Student: What surface does this nanobody cover on its target, the anti-sigma factor antagonist from Bacteroidia?

The target sequence is MNIETKQVNSITIMKLGETNRLYALNANIAKEKMNEFLSQPKSRLIVDFEEISFIDSSGFGALLSALKTSKEHKSFIKLCNINKDVMELIELMQLDSIFDILQDQTACINSFSSVE

The starting binder is QVQLVESGGGVVQPGRSLRLSCAASGFTQTIFYMGWYRQAPGKQRELVASIIDINGFLNYADSVKGRFTISRDNSKNTMYLQMNSLKPEDTAVYYCATIVADGYRNSAYWGQGTQVTVSS

Folding the sequences together gives this model.
């Protein structure tokens, strides 16, 4: 797994790449990287899933850990570019009610700009 | 042959209890999610309670918190829903669902449903 980051103003955009899976073998790496940013108060993180087509329980566990960290540190996480198959699982489990999921990076960036 | 079988539904008076069971068989992949859903006539199916893996996240609908308890018996590959203090509003068909991963894709499976009716 390769994790590319870039800054757009005060927002960190993290893209999960060089794999199509967020799963047992790489979920801890992704978790640690997300928590590194989210442990900074008021930080703003966008996680881009464009290359990810499969997420297992370890992958969802990493996302749930990141959400917990964001609440503990008053930081913000948004998810985008989630494919149809993964999104159907998220909706089945009703995780779409607890994660902030948007269409793409631009939608996520705009959502930070239009809300304080 | 992948199969989910619900049992334990029935007709009960308000304030009584029921215990639903969901027995999973024929799965060769890891089941990482098990959930109970319900659908009342004329309403959309809603999540009631769920477990993500054996040490994972528990989720309950607000309408059932404190009254319903989800649990799992790994030795029997069976999930339970203990429903206490039942109300007429709990009347619905209750479905068990699972999500399994085979390392290539996730698949969701549903049971046939069991009727729960709460009425005097």
């Amino acid at each position: 797994m390769n994790i590319e980051t870039k800054q757009v103003n005060s927002i960190t955009i993290m893209k999960l790449g060089e794999t199509n899976r967020l799963y047992a073998l790489n979920a801890n790496i992704a978790k640690e990287k997300m928590n590194e940013f989210l442990s900074q108060p008021k930080s703003r993180l966008i996680v881009d899933f464009e290359e990810i087509s499969f997420i297992d329980s370890s992958g969802f566990g990493a996302l749930l850990s990141a959400l917990k960290t964001s609440k503990e540190h008053k930081s913000f996480i948004k998810l985008c570019n989630i494919n149809k198959d993964v999104m159907e699982l998220i909706e089945l489990m009703q995780l779409d009610s607890i994660f902030d999921i948007l269409q793409d990076q631009t939608a996520c960036i705009n959502s930070f700009s239009s809300v304080e | 042959q992948v199969q989910l079988v619900e049992s334990g539904g029935g007709v009960v008076q308000p304030g009584r209890s029921l215990r639903l069971s969901c027995a999973a068989s024929g799965f060769t992949q890891t089941i990482f999610y098990m959930g109970w859903y319900r659908q009342a006539p004329g309403k959309q199916r809603e999540l009631v309670a769920s477990i993500i893996d054996i040490n994972g996240f528990l989720n309950y609908a607000d309408s059932v918190k404190g009254r319903f308890t989800i649990s799992r018996d790994n030795s029997k590959n069976t999930m339970y829903l203990q429903m206490n203090s039942l109300k007429p509003e709990d009347t619905a068909v209750y479905y068990c669902a699972t999500i399994v991963a085979d390392g290539y894709r996730n698949s969701a499976y549903w049971g046939q449903g069991t009727q729960v009716t709460v009425s005097s």

Tutor: It covers a largely hydrophobic helical patch, including target Phe60, Leu64, Leu89, Leu92 and Met93, and loops carrying target Arg21, Phe54 and Ile55. Numbering is sequential along each chain, with no antibody scheme. All structures and binding changes here are computed, not measured. Each candidate is compared with the parent, the best design so far.

Student: Imagine the binder with tyrosine in place of Phe32, leucine in place of Tyr33 and proline in place of Asn59. How does its affinity compare?

Tutor: Predicted affinity is lower. In CDR1, residue 32 trades target Phe60 for Asp56, while Leu33 still meets target Met93. In CDR2, Pro59 reaches target Ile98. Losing the aromatic pairing may hurt, but no swap is isolated.

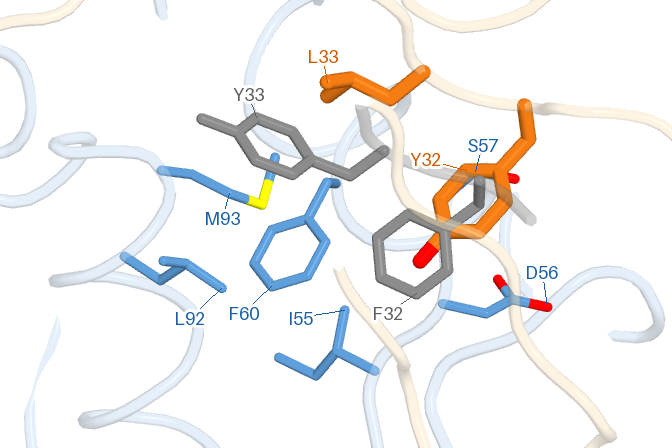
Tyrosine in place of Phe32 and leucine in place of Tyr33, old side chains gray and new orange, with target residues including Phe60 and Met93 in blue. Here and below, any dashes link polar atoms that lie close in one sampled model; the text counts only contacts that most of the models share.

Student: Glutamine in place of Tyr33, histidine in place of Ile52 and glutamine in place of Gly103: gain, loss or wash?

Tutor: A large predicted loss. In the parent, Tyr33 lies against target Met93, Ile52 grazes the hydrophobic patch, and the Gly103 backbone hydrogen-bonds to target Arg21. The candidate cannot be placed reliably, so its contacts are unknown.

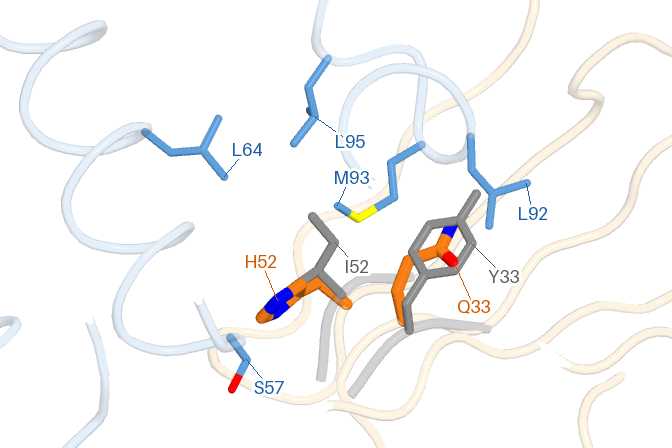
Histidine in place of Ile52 and glutamine in place of Tyr33, overlaid on the parent's pose near target Leu64 and Met93.

Student: Does lysine in place of Tyr33 strengthen predicted binding?

Tutor: No, it is predicted to be much weaker, with no trustworthy pose. Putting a charge where a ring covers the target's nonpolar Met93 is probably costly.

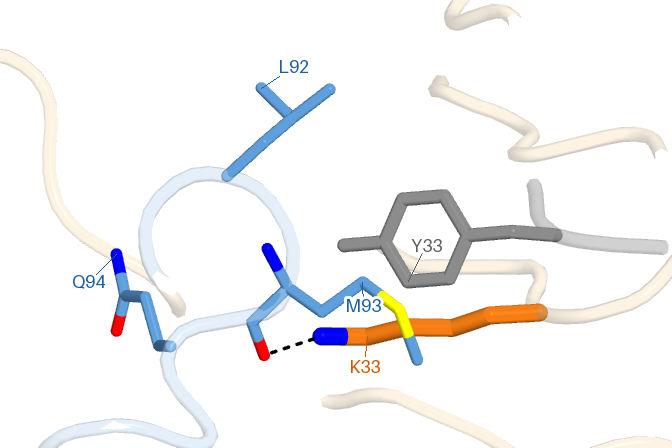
Lysine in place of Tyr33, near target Leu92, Met93 and Gln94.

Student: With isoleucine in place of Tyr104, is binding expected to hold, rise or fall?

Tutor: It is expected to hold, so the parent stays. This CDR3 tyrosine only brushes target Arg21 and Phe54, and isoleucine still brushes the latter, so little seems at stake.

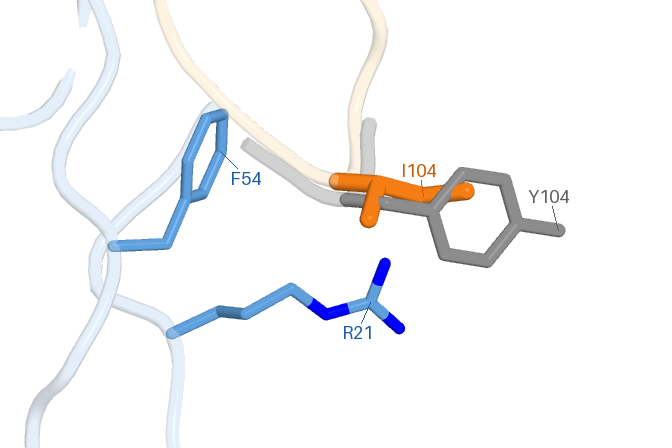
Isoleucine in place of Tyr104, near target Arg21 and Phe54.

Student: Is complex formation favored or disfavored by arginine in place of Tyr33?

Tutor: Strongly disfavored in the prediction, again without a dependable pose. As with lysine, a cation seems a poor substitute for the ring against target Met93.

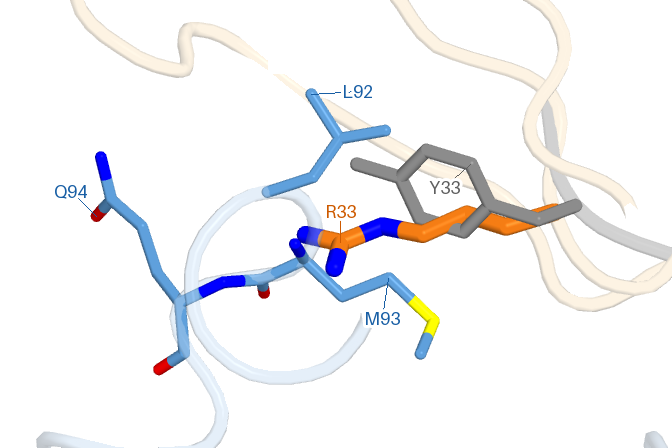
Arginine in place of Tyr33, overlaid on the parent's pose near target Leu92 and Met93.

Student: What is the expected outcome of tryptophan in place of Phe32?

Tutor: Predicted binding is greatly improved, and this becomes the parent. Tryptophan keeps phenylalanine's contacts with target Ser57 and Phe60 and adds target Asp56 and Met93. Its larger ring system plausibly bridges the two helical parts of the site.

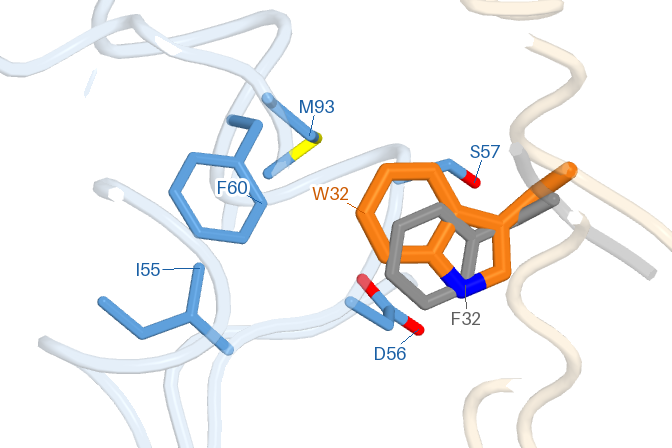
Tryptophan in place of Phe32, near target Asp56, Ser57, Phe60 and Met93.

Student: Suppose the only change is serine in place of Arg105. How does affinity compare?

Tutor: Predicted affinity is roughly unchanged, and the swap is not kept. Either side chain merely skims target Phe54.

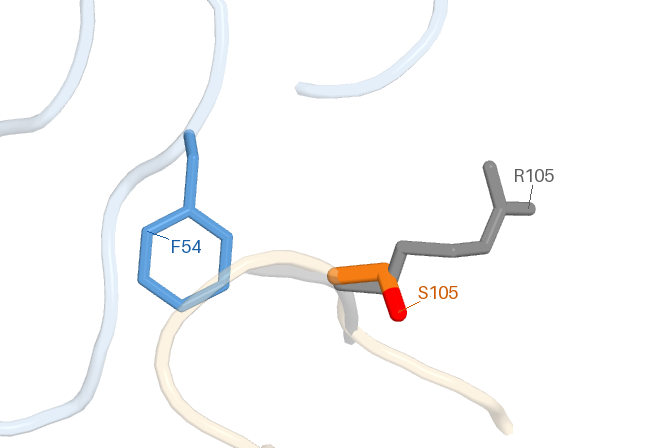
Serine in place of Arg105, near target Phe54.

Student: Isoleucine in place of Asn106: gain, loss or wash?

Tutor: A large computed loss. Both residues rest against target Phe54 and Leu89, but isoleucine's side chain cannot replace asparagine's hydrogen bond to the backbone of target Ile55. Binder Ala101 also loses target Phe54. The amide probably helps seat CDR3.

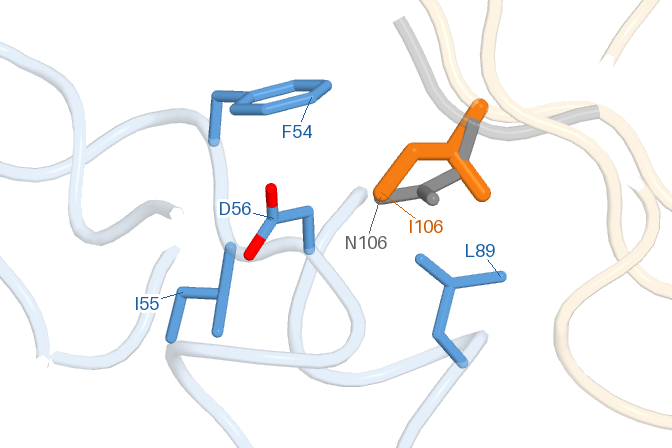
Isoleucine in place of Asn106, near target Phe54, Ile55 and Leu89.

Student: Is valine in place of Ala108 predicted to bind more strongly?

Tutor: Yes, it appears to, and it joins the parent. Alanine hardly reaches target Leu92, whereas valine's extra methyl groups settle against it, likely burying more nonpolar surface. Binder Asn59 also gains a hydrogen bond to the backbone of target Met93.

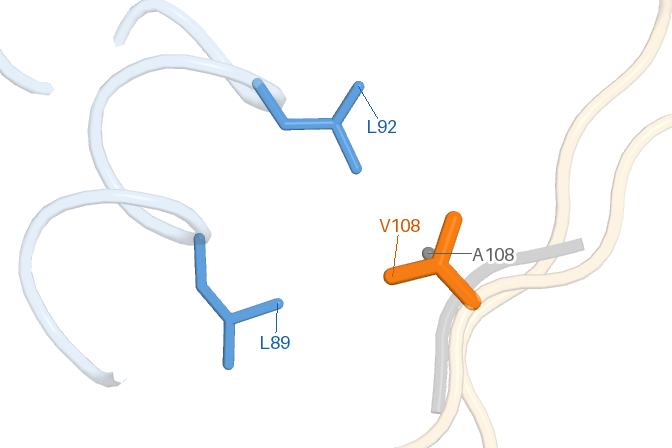
Valine in place of Ala108, near target Leu89 and Leu92.

Student: Should binding hold, rise or fall with serine in place of Trp32, aspartate in place of Tyr104 and lysine in place of Arg105?

Tutor: It is expected to fall sharply. Ser32 hydrogen-bonds to target Ser57 but gives up tryptophan's broad packing. Tyr104, which in this parent leans on target Arg21, gives way to a salt bridge, and Lys105 stays peripheral. The new polar contacts apparently cannot repay the lost rings.

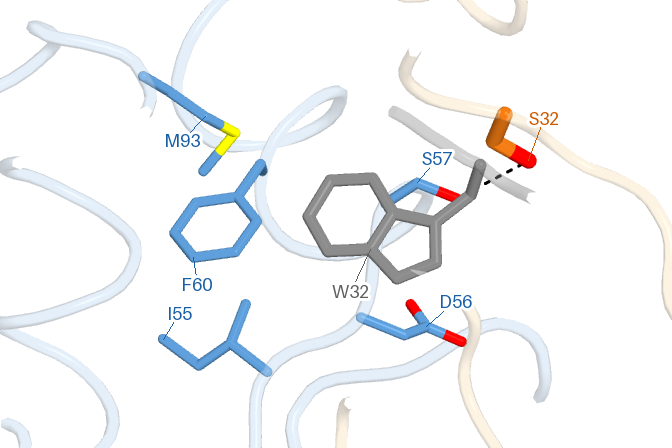
Serine in place of Trp32, near target Ser57, Phe60 and Met93.

Student: Does tyrosine in place of Ile99 favor or disfavor the complex?

Tutor: The modelled complex is strongly disfavored. Either residue meets target Leu89, Leu92 and Met93. However, binder Trp32 loses target Asp56 and binder Ala101 loses target Phe54, even as binder Ile52 gains packing. The bulkier ring may shift the fit.

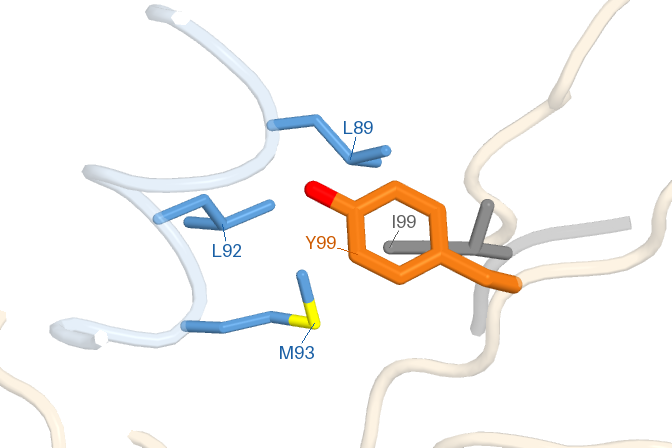
Tyrosine in place of Ile99, near target Leu89, Leu92 and Met93.

Student: What is expected from arginine in place of Asn59?

Tutor: Comparable predicted binding, so the parent stands. Arginine keeps the bond to the backbone of target Met93 and adds hydrogen bonds to the target's Gln94 backbone and Ser97. The cost of desolvating and ordering a long side chain may cancel the benefit.

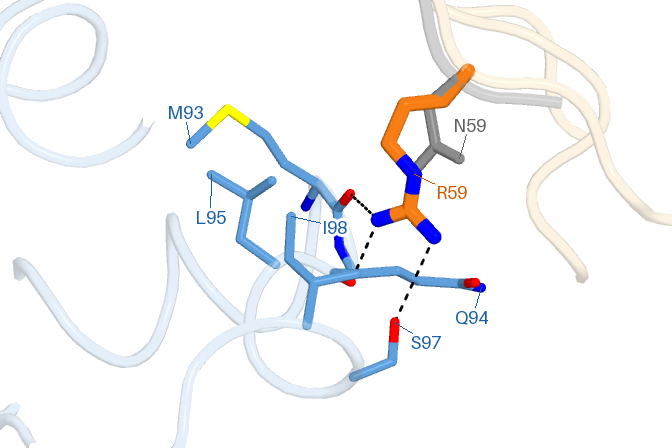
Arginine in place of Asn59, near target Met93, Gln94 and Ser97.

Student: Picture proline in place of Trp32, arginine in place of Tyr33 and histidine in place of Arg105. How does affinity compare?

Tutor: It is predicted to be far lower. Pro32 makes no lasting contact, and residue 33 leaves target Met93 for target Asp56, Ser57 and Phe60. His105 remains marginal. Removing both CDR1 aromatics is the likely cause.

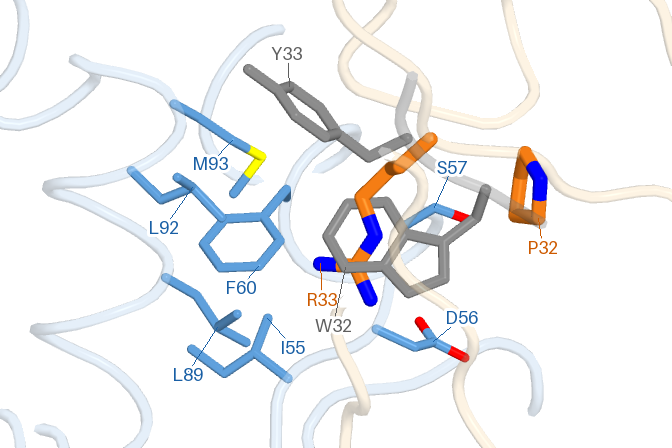
Proline in place of Trp32 and arginine in place of Tyr33, near target Asp56, Phe60 and Met93.

Student: Tyrosine in place of Ile52, with tryptophan in place of both Tyr104 and Asn106: gain, loss or wash?

Tutor: A heavy predicted loss. Tyr52 engages target Leu64, Met93 and Leu95, and Trp106 touches more surface while keeping the bond to target Ile55. But residue 104 loosens from target Arg21, and binder Trp32, Asn59 and Ala101 all lose contacts, suggesting that added bulk displaces other parts of the interface.

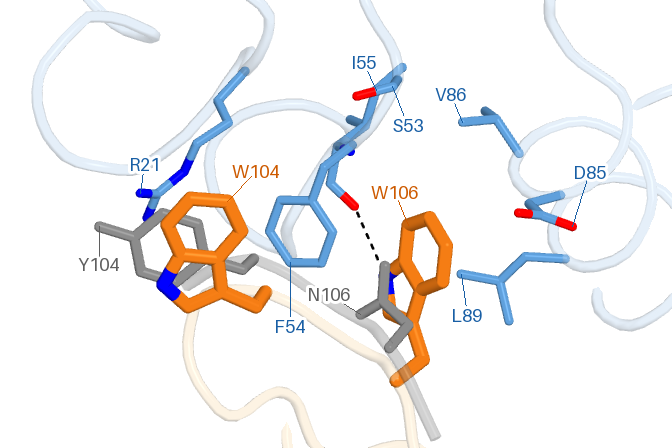
Tryptophan in place of Asn106 and Tyr104, near target Arg21, Phe54 and Ile55.

Student: Is binding stronger with threonine in place of Tyr33, valine in place of Ile52 and arginine in place of Tyr104?

Tutor: No, it is modelled as much weaker. Thr33 still meets target Met93 and Val52 sits against the hydrophobic patch, but Arg104 scarcely reaches target Arg21. The missing ring at 33 or the neighboring like charges could contribute.

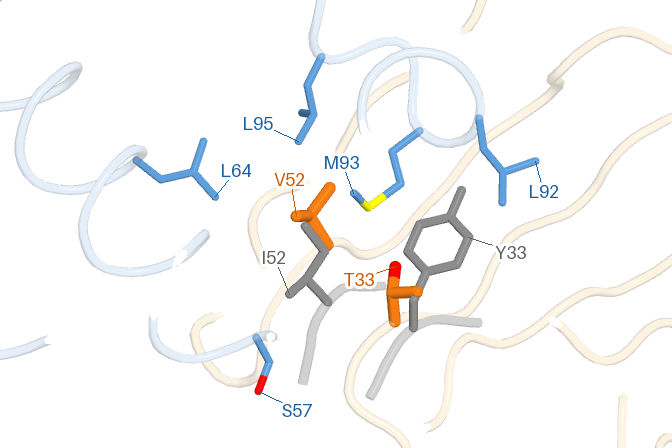
Valine in place of Ile52 and threonine in place of Tyr33, near target Leu64, Met93 and Leu95.

Student: Should binding hold, rise or fall with isoleucine in place of Asp53, valine in place of Asn55 and serine in place of Ala101?

Tutor: It is expected to rise, and all three enter the parent. In CDR2, Val55 rests on target Gly61, where asparagine has no stable contact; glycine leaves room for a nonpolar group to approach the helix. Residue 53 has no persistent contact either way, and Ser101 eases off target Phe54. Valine is a plausible contributor, but the credit belongs to the set.

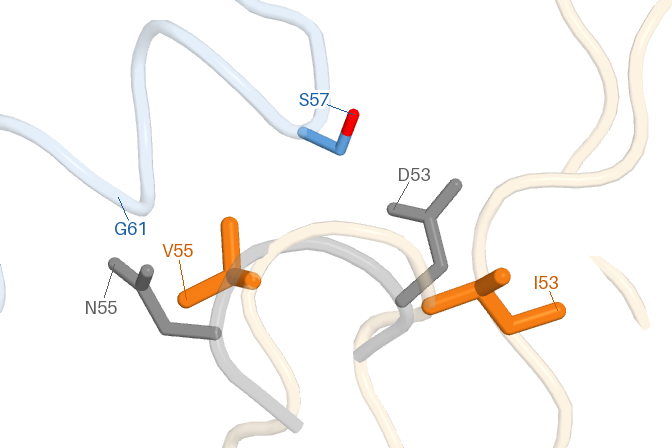
Valine in place of Asn55 and isoleucine in place of Asp53, near target Ser57 and Gly61.

Student: Is the complex favored or disfavored by phenylalanine in place of Trp32, leucine in place of Ile99 and glutamate in place of Tyr104?

Tutor: Strongly disfavored, by prediction. Phe32 holds only target Ser57, Leu99 keeps isoleucine's partners, and Glu104 forms a salt bridge with target Arg21. The earlier single swap at 32 suggests that losing tryptophan explains much of this.

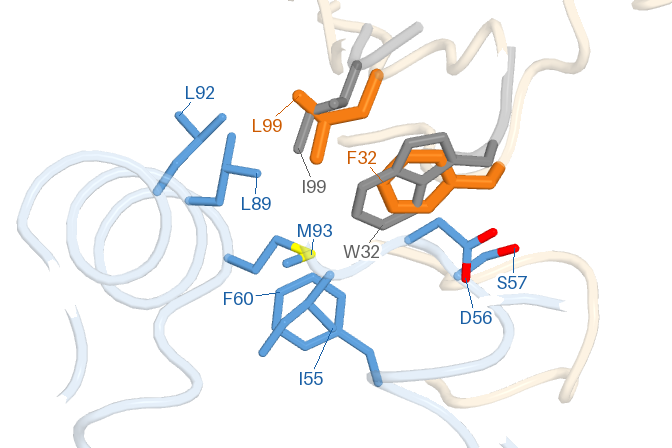
Phenylalanine in place of Trp32 and leucine in place of Ile99, near target Ser57, Phe60 and Leu92.

Student: What is the expected outcome of tryptophan in place of Tyr104 alone?

Tutor: Predicted binding is comparable, and tyrosine stays. Either ring lies against target Arg21, so extra size seems to add nothing.

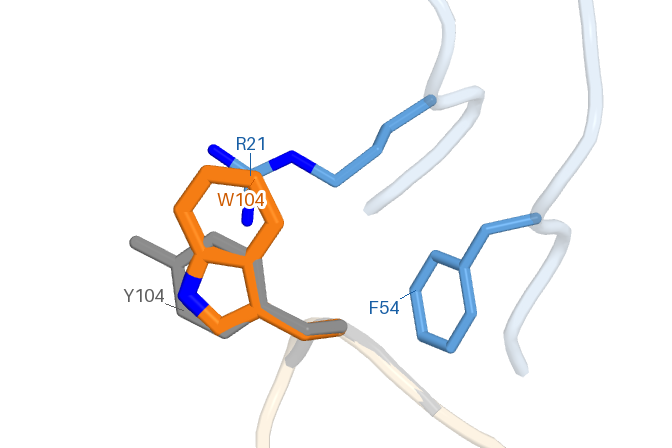
Tryptophan in place of Tyr104, near target Arg21 and Phe54.

Student: Imagine histidine in place of Trp32. How does affinity compare?

Tutor: Predicted affinity is lower. Histidine touches and hydrogen-bonds to target Ser57 but loses target Asp56, Phe60 and Met93. The smaller, more polar ring probably cannot span that surface.

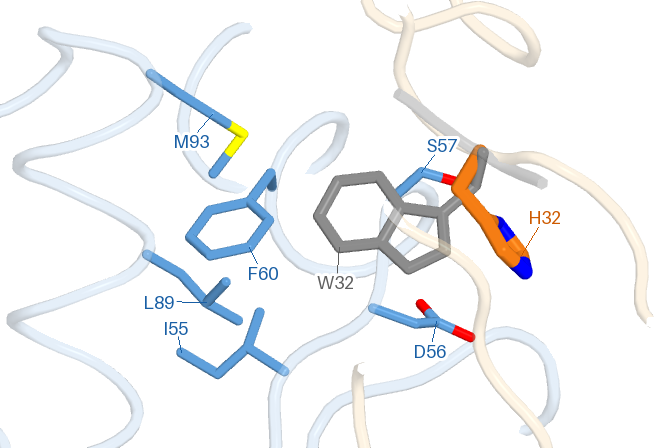
Histidine in place of Trp32, near target Ser57, Phe60 and Met93.

Student: Which design is best overall?

Tutor: The one carrying Trp32, Ile53, Val55, Ser101 and Val108, which is predicted to bind far better than the start, with a confidently modelled interface.

Its sequence is QVQLVESGGGVVQPGRSLRLSCAASGFTQTIWYMGWYRQAPGKQRELVASIIIIVGFLNYADSVKGRFTISRDNSKNTMYLQMNSLKPEDTAVYYCATIVSDGYRNSVYWGQGTQVTVSS

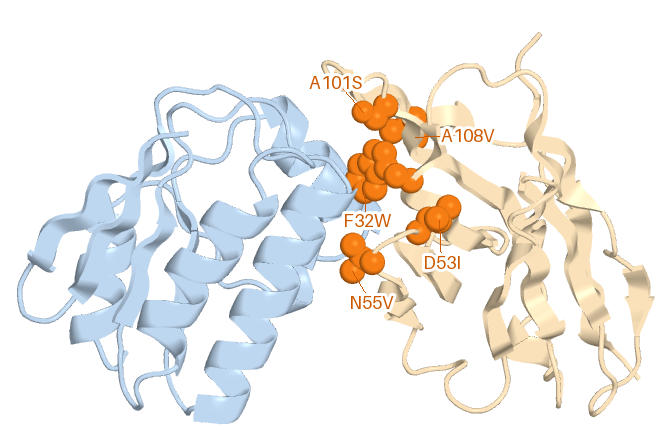
The final complex, target pale blue and binder pale orange, with side chains that differ from the start as orange spheres.

Student: What does this target want from a binder?

Tutor: The predictions favor well-fitted nonpolar cover around target Met93: tryptophan at binder position 32, tyrosine at 33 and an aliphatic residue such as isoleucine at 99. They favor valine at 108, which joins the unvaried framework residues Tyr37 and Trp110 on target Leu92, and a compact hydrogen-bonding asparagine at 106 for the backbone of target Ile55. Binder Ile53, Val55 and Ser101 are favored as a group, while positions 59, 104 and 105 tolerate the single swaps tried.

They argue against a positive charge at 33, a smaller residue at 32, a bulky ring at 99, and giving up central packing for a salt bridge at the rim.